# Fitting a minibinder to an ankyrin repeat protein

An exposed patch of aromatic and aliphatic side chains, mixed with polar and charged groups, poses a double problem. A binder must cover the nonpolar surface closely while leaving the polar groups with either water or a suitable partner. The site studied here, on an ankyrin repeat domain-containing protein from Vibrio, was a patch of this kind.

Target sequence: MKELIEKCQKDKGSVTLFNLFFNPIKNLDNQESDQFIDMINNSKIVNVLDSIDNNILHYALMINSPLSSSIAKRFPNLISQKNKLGQLPCHFGAFHNNLDLTKFSPIRGSLCDHRGFTPLHIAAELGNQNHLKSMAESIEERNVFNAFALHWALKNDEKNSIKRVNKLFFSKALLQTANSVQMKTKNAIGMTPKDWMETTCSANEIDFIMFK

Starting 72-residue minibinder: MKYDKEKYEKIIEKAKEVLKENKGKIDSNTRKAFFLVLYDEIYYGYENGELDADELSEFFFELQKERVKHEK

Predicted structure:
Amino acid sequence: MKELIEKCQKDKGSVTLFNLFFNPIKNLDNQESDQFIDMINNSKIVNVLDSIDNNILHYALMINSPLSSSIAKRFPNLISQKNKLGQLPCHFGAFHNNLDLTKFSPIRGSLCDHRGFTPLHIAAELGNQNHLKSMAESIEERNVFNAFALHWALKNDEKNSIKRVNKLFFSKALLQTANSVQMKTKNAIGMTPKDWMETTCSANEIDFIMFK
Amino acid sequence: MKYDKEKYEKIIEKAKEVLKENKGKIDSNTRKAFFLVLYDEIYYGYENGELDADELSEFFFELQKERVKHEK
């Protein structure tokens, strides 16, 4: 534990920050977790940024750390810090379907990164259905490609059968919430979400998405 | 142009060590998020003039090869 913190003080690289949160914190009890958070506070690691300004909460959420909530509660200013690409820690939290992203999202301000991507775009790409309701404010956001999250949801080129099914369920749920005009809205290359659905999904999958 | 290819070589080599040491322990979505950070660091190096286009392409190709090793 102390050795990893000392290494992080010496070497602020993305790999060192990944190791800080991945290996030692997977198996901590509540008392050990509190001690680790105190060590982070006392060692100035709370101020550590990688080469593109990812903070420790970006990394905790990237690895789906059980300490992410404690870090956010103890160091709430990290929640609203964007890296050099405009990404919030909750962009990385969106990779993990088990999180409540409302606990890691700023109260005010846009959830768009510098390229217009929101955590909802990431959830749509991955089929992480638990983020649909919590990130619904972003349903109408269009990224630099003029694309809604719905474009990403309905572009289902996933080869893994479980992940493919997850995107089908996400797409079905998203269509029940999104403005119906989105299905006909062209992105920067002239593709609508409908066009992507028709080119990437089977007829049975389309029937599931559209009617069930 | 502030050339610094060695910085990015070290980032990639350390990333390979972490992935090797934790083989089978890193779930798919955590791995995707980690590679996103690595791609972003390399791309930012290119945008800042620390890498040229050939080096960007070389490192992206190296990261793609590494990513394939960990897909099951």

All structures and outcomes below were computed with a structure prediction model, and none was measured in an assay.

The starting binder laid helix 2 across target residues F18, M62, F92 and F95, while helix 1 met the target's V15, F18 and F22. Each trial made one replacement in the binder, starting from the best design so far.

## Trial 1: K to H at position 32

Replacing K with H at position 32 left the predicted affinity about the same. K32, on helix 2, had rested against the target's F95 and L126, near the like charge of K163. Histidine kept only F95. Elsewhere, binder S28 lost its hydrogen bond to target K163, and binder A33 lost contact with target M62. Relief of charge repulsion may have offset these losses. K32 was retained.

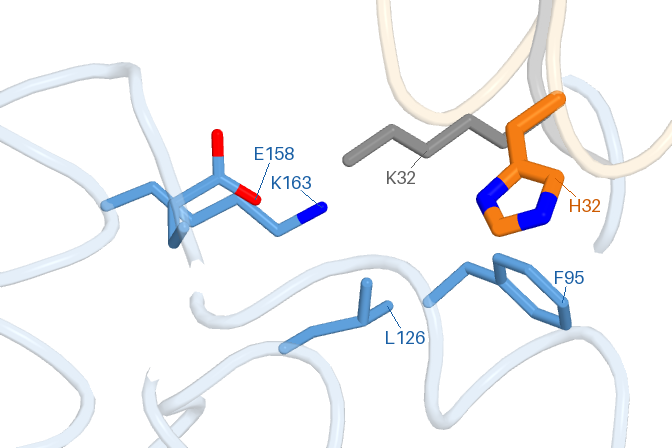
Position 32, with the old K in gray, the new H in orange and target residues F95, L126, E158 and K163 in blue. These views use one predicted model apiece and draw its polar contacts as dashes; the description keeps to bonds found in a majority of the models.

## Trial 2: N to K at position 48

The binder bearing N to K at position 48 was predicted to bind about as well as the best design so far. Neither side chain made a lasting contact with the target from this helix 2 position, so the added charge presumably had little to act on. N48 stayed.

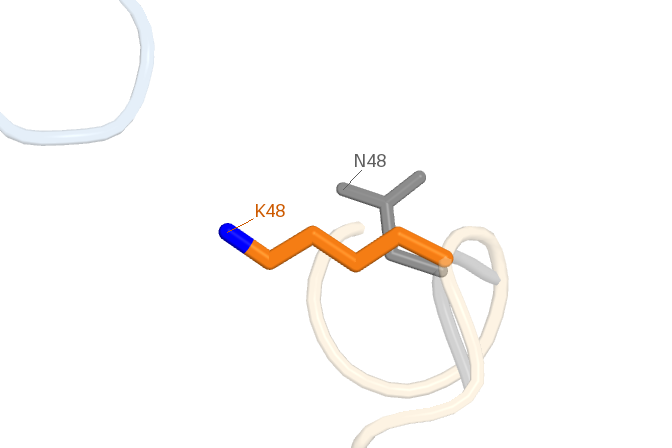
N to K at position 48, with no target residue near enough to show.

## Trial 3: V to Y at position 18

Compared with the best design so far, the variant with V to Y at position 18 ranked lower for predicted binding. V18, on helix 1, had nestled against the target's V15 and F18. With tyrosine, the model could not place the binder reliably. The rigid ring and its hydroxyl may have fitted this nonpolar spot poorly, and the replacement was dropped.

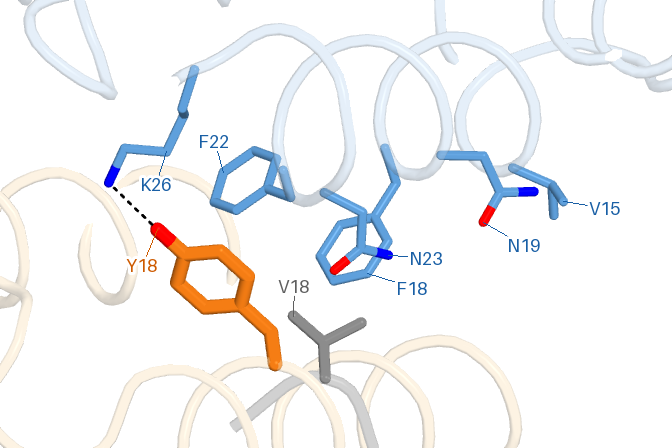
V to Y at position 18, near target residues V15, F18, N19 and F22.

## Trial 4: A to M at position 33

A to M at position 33 gave a weaker predicted binder. The methyl group of A33, on helix 2, had lain against the target's M62 and F95. The variant had no dependable bound arrangement, which suggested too little room for a long side chain, even a hydrophobic one. A33 was kept.

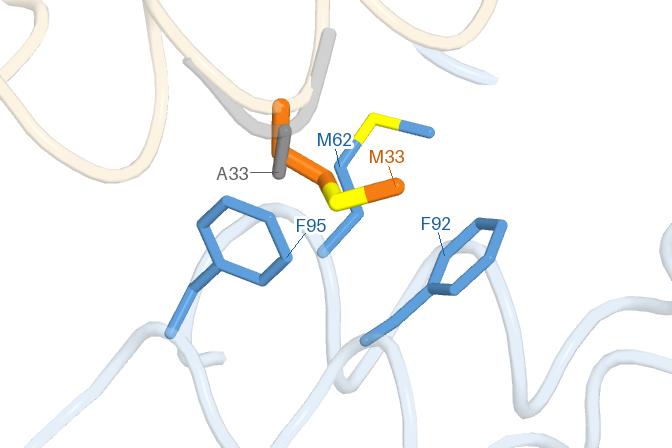
A to M at position 33, beside target residues M62, F92 and F95.

## Trial 5: F to V at position 34

According to the model, F to V at position 34 probably lowered affinity. The ring of F34 had reached from helix 2 to the target's F18 and M62, and with valine the binder's placement became uncertain. Valine probably could not span that distance, and it also favors helices less. F34 remained.

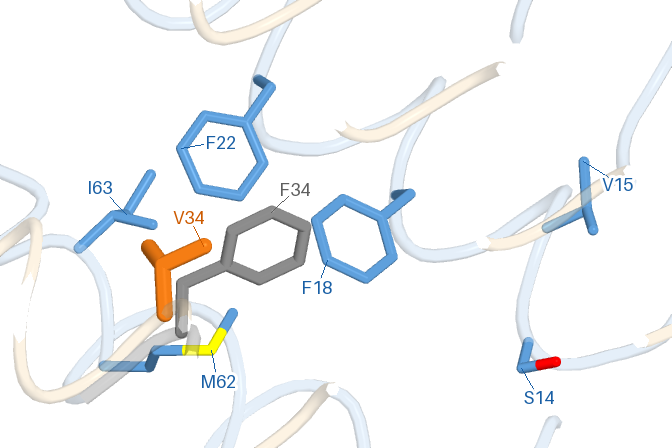
F to V at position 34, with target residues including F18, F22, M62 and I63.

## Trial 6: N to Y at position 29

With N to Y at position 29, the binder ended up with worse predicted binding. Near the start of helix 2, N29 had both touched the target's F95 and hydrogen-bonded to its backbone. No trustworthy complex emerged with tyrosine, which probably could not reproduce the short amide's bonding geometry. N29 was retained.

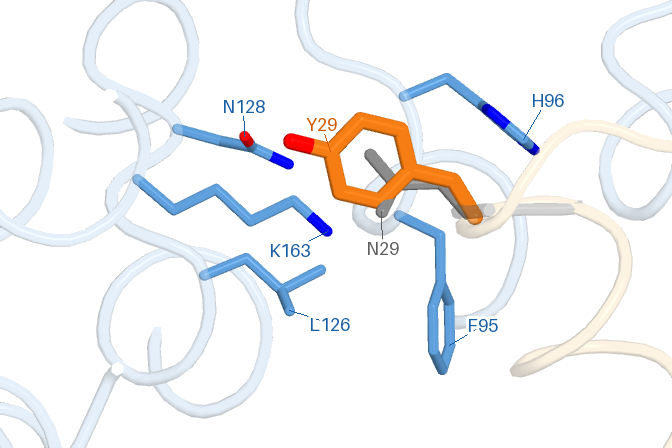
N to Y at position 29, near target residues F95, H96, L126 and N128.

## Trial 7: T to Q at position 30

Replacing T with Q at position 30 lowered the predicted affinity. T30, on helix 2, had sat against the target's F18 and I63, while the variant could not be positioned with confidence. Threonine offers a methyl group close to the backbone, whereas glutamine may have pushed a polar amide into these nonpolar surroundings. T30 stayed.

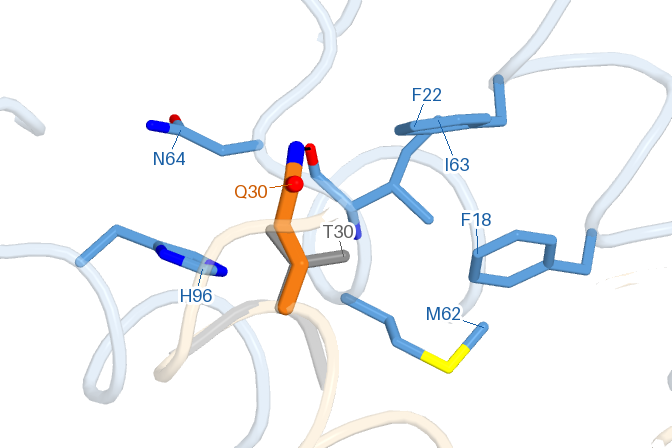
T to Q at position 30, with target residues including F18, M62 and I63.

## Trial 8: K to E at position 14

The binder bearing K to E at position 14 was predicted to bind far better than the best design so far. K14, on helix 1, had formed a salt bridge with the target's D11 and touched its V15. Glutamate kept V15 but put a negative charge near D11, and binder A33 lost contact with target M62. These apparently unfavorable changes did not explain the gain. E14 was carried forward.

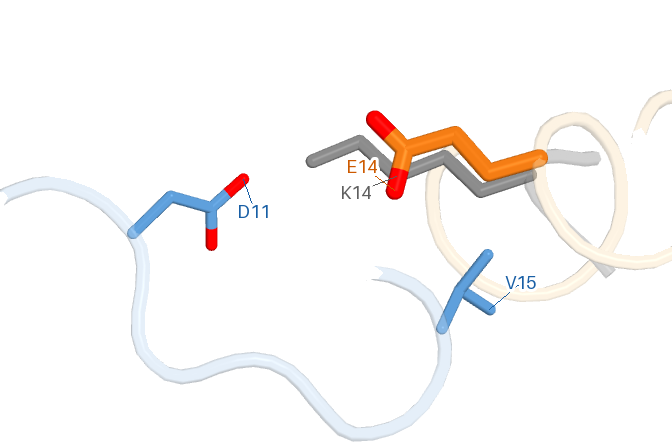
K to E at position 14, beside target residues D11 and V15.

## Trial 9: N to P at position 29

Against the new best design, N to P at position 29 ranked far lower for predicted binding. Proline touched the target's F95 and H96, but asparagine's hydrogen bond to the F95 backbone was gone. Proline has no hydrogen bond donor, so, as with tyrosine, the missing amide was a plausible cause. The replacement was discarded.

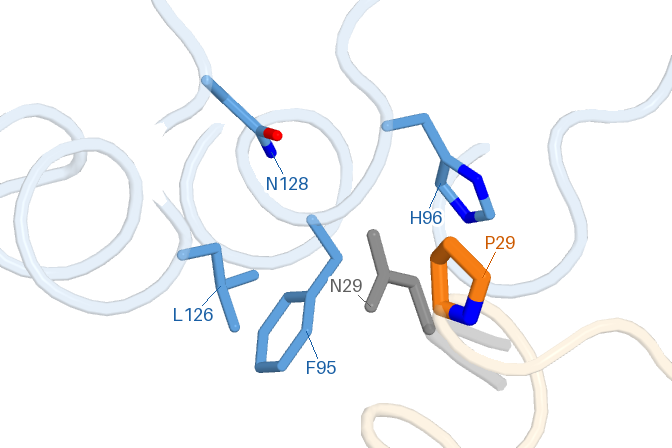
N to P at position 29, near target residues F95, H96, L126 and N128.

## Trial 10: V to L at position 18

V to L at position 18 gave a stronger predicted binder. Leucine met the same target residues as valine, V15 and F18. Its extra carbon may have filled the space more snugly without the rigid bulk of tyrosine, and leucine also suits a helix better than valine does. L18 joined E14 in the best design so far.

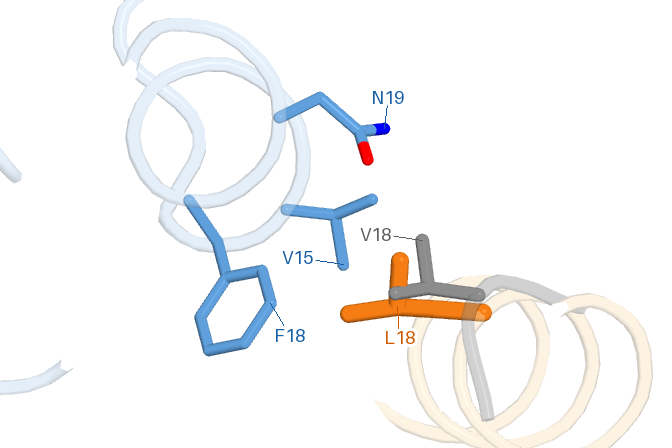
V to L at position 18, beside target residues V15, F18 and N19.

## Trial 11: N to P at position 29

In the design carrying E14 and L18, N to P at position 29 was predicted to lower affinity greatly. The binder shifted, and proline lay against the target's F145, A188 and I189 instead of F95. The move was consistent with N29 helping to hold the original alignment, and N29 was kept.

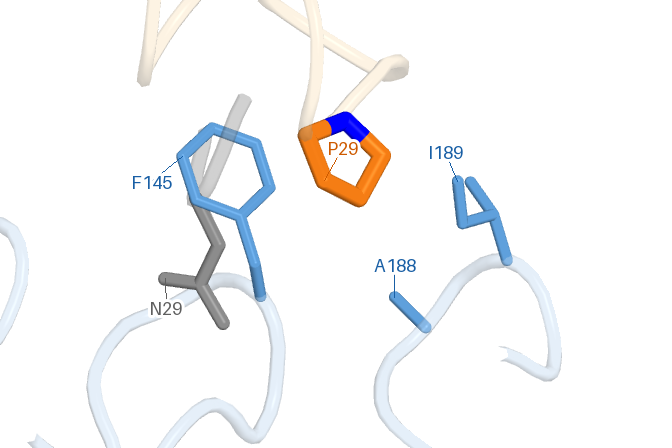
N to P at position 29, with the earlier binder superimposed on the new pose near target residues F145, A188 and I189.

## Trial 12: Y to M at position 44

With Y to M at position 44, the binder ended up with better predicted binding. Y44, toward the far end of helix 2, had leaned on the target's I52 and K84. Methionine kept both and also reached L85, probably because a flexible nonpolar chain could follow this loop surface more closely than a flat ring. M44 was carried forward.

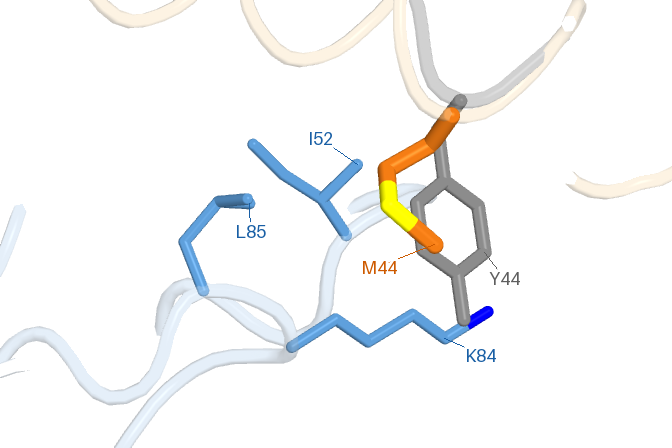
Y to M at position 44, beside target residues I52, K84 and L85.

## Trial 13: V to K at position 68

Replacing V with K at position 68 left the predicted affinity about unchanged. This position lay on helix 3, and neither residue engaged the target consistently, which probably accounted for the tolerance. V68 stayed.

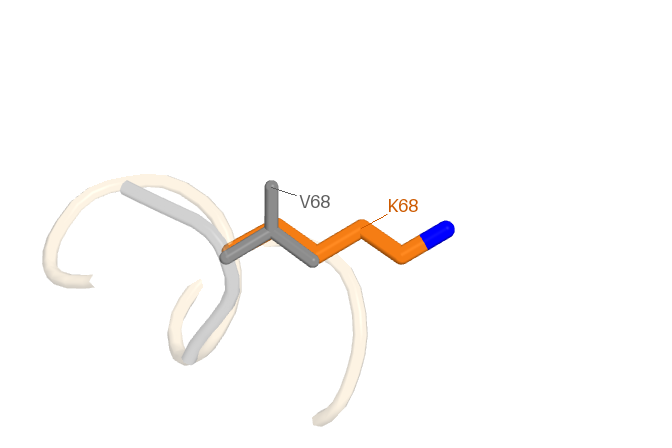
V to K at position 68, with no target residue within drawing range.

## Trial 14: N to P at position 29

The binder bearing N to P at position 29, now alongside E14, L18 and M44, was predicted to bind far worse than the best design so far. In place of the complex with N29 bonded to the target's F95 backbone, the model gave no reliable arrangement. The gains elsewhere apparently could not compensate, so N29 remained.

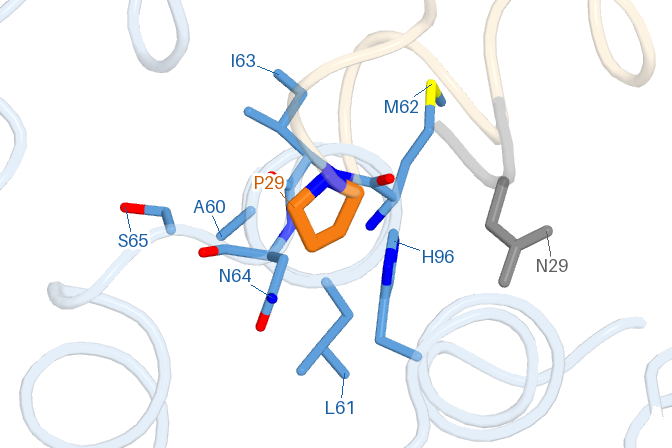
N to P at position 29, with the variant superimposed on the earlier design's pose near target residues including M62, I63, N64 and H96.

## Trial 15: D to P at position 27

Compared with the best design so far, D to P at position 27 ranked far lower for predicted binding. D27, in the loop before helix 2, had only grazed the target's H96, yet the variant could not be placed dependably. So faint a contact hardly explained the loss. Aspartate often caps the start of a helix, and proline may have removed such a cap or distorted the loop. D27 was retained.

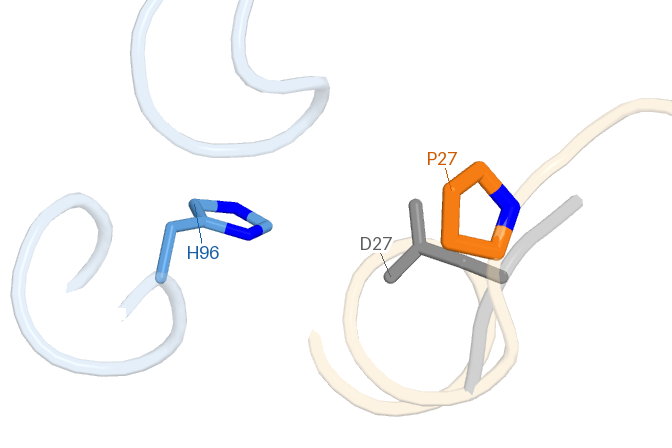
D to P at position 27, near target residue H96.

## Trial 16: E to K at position 41

E to K at position 41 gave a weaker predicted binder. E41, on helix 2, had hydrogen-bonded to the target's S14 and S51 and touched I52, despite the like charge of nearby D50. Lysine kept S14 and I52, but lost S51 and formed no salt bridge with D50.

Elsewhere, binder E14 gained a hydrogen bond to the target's S14 backbone and binder E17 met target V15, while binder T30 lost target I63. The carboxylate's fit to the serines probably mattered more than the repulsion. E41 stayed.

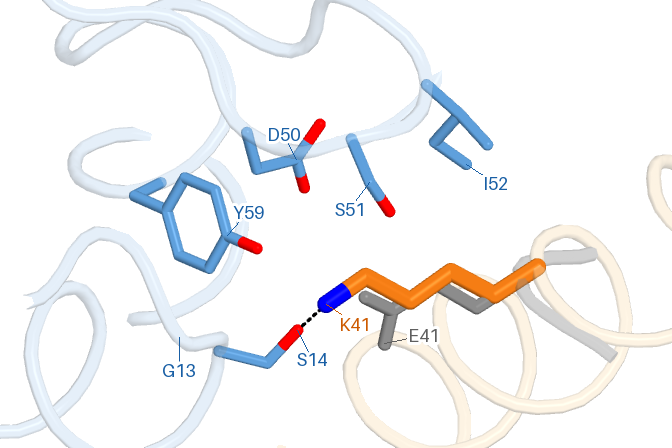
E to K at position 41, with target residues including S14, D50, S51 and I52.

## Trial 17: E to H at position 14

According to the model, E to H at position 14 probably lowered affinity. In the best design so far, E14 touched only the target's V15, and histidine did the same, so the contacts again offered no explanation. Glutamate, which had also outperformed lysine, was kept.

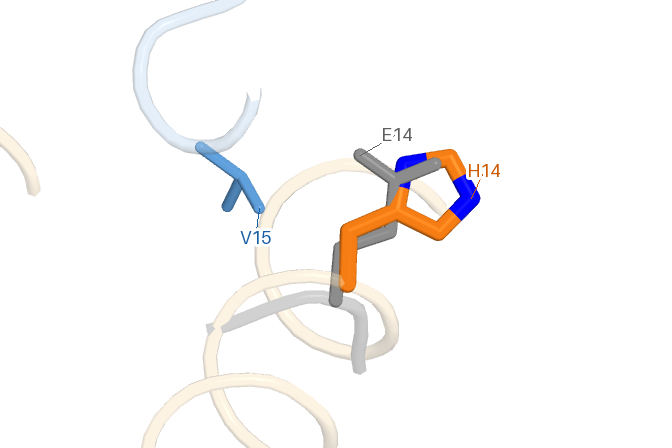
E to H at position 14, beside target residue V15.

## The final design

The best design overall combined K to E at position 14, V to L at position 18 and Y to M at position 44. It ranked far above the start for predicted binding, and its interface was modelled with confidence.

Final sequence: MKYDKEKYEKIIEEAKELLKENKGKIDSNTRKAFFLVLYDEIYMGYENGELDADELSEFFFELQKERVKHEK

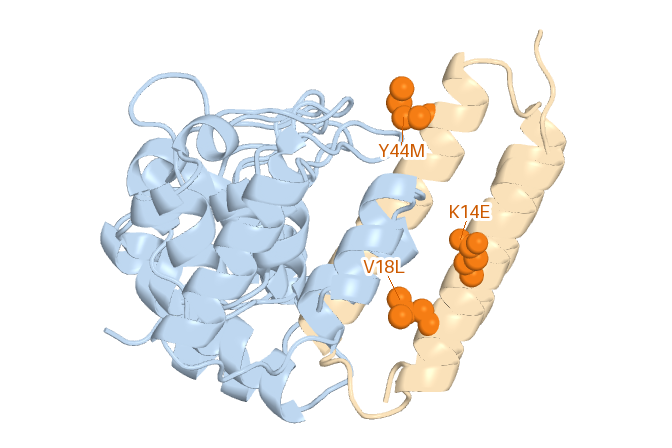
The final complex, with the target in pale blue, the binder in pale orange and side chains that differ from the start as orange spheres.

## What this target wants from a binder

The predictions favored carefully sized side chains over the hydrophobic patch formed by the target's F18, M62, I63 and F95: compact T30, small A33 and aromatic F34. Binder L36 and V37 extended this surface to the target's F92, and N22 and I26 covered its F22, though these positions were never varied. On either side, the model preferred aliphatic L18 and flexible M44 to tyrosine.

Among polar residues, the predictions favored the amide of N29 at the target's F95 backbone and the carboxylate of E41 at its S14 and S51. They also preferred E14, for reasons the contacts left open, and D27, possibly to support the loop. Positions 32, 48 and 68 tolerated the replacements tried.

The predictions argued against proline at 27 or 29, tyrosine at 29, longer side chains at 30 or 33, and a smaller one at 34. They also cautioned against choosing a charge from its nearest charged neighbor alone, since glutamate outperformed lysine at both 14 and 41 despite nearby target aspartates.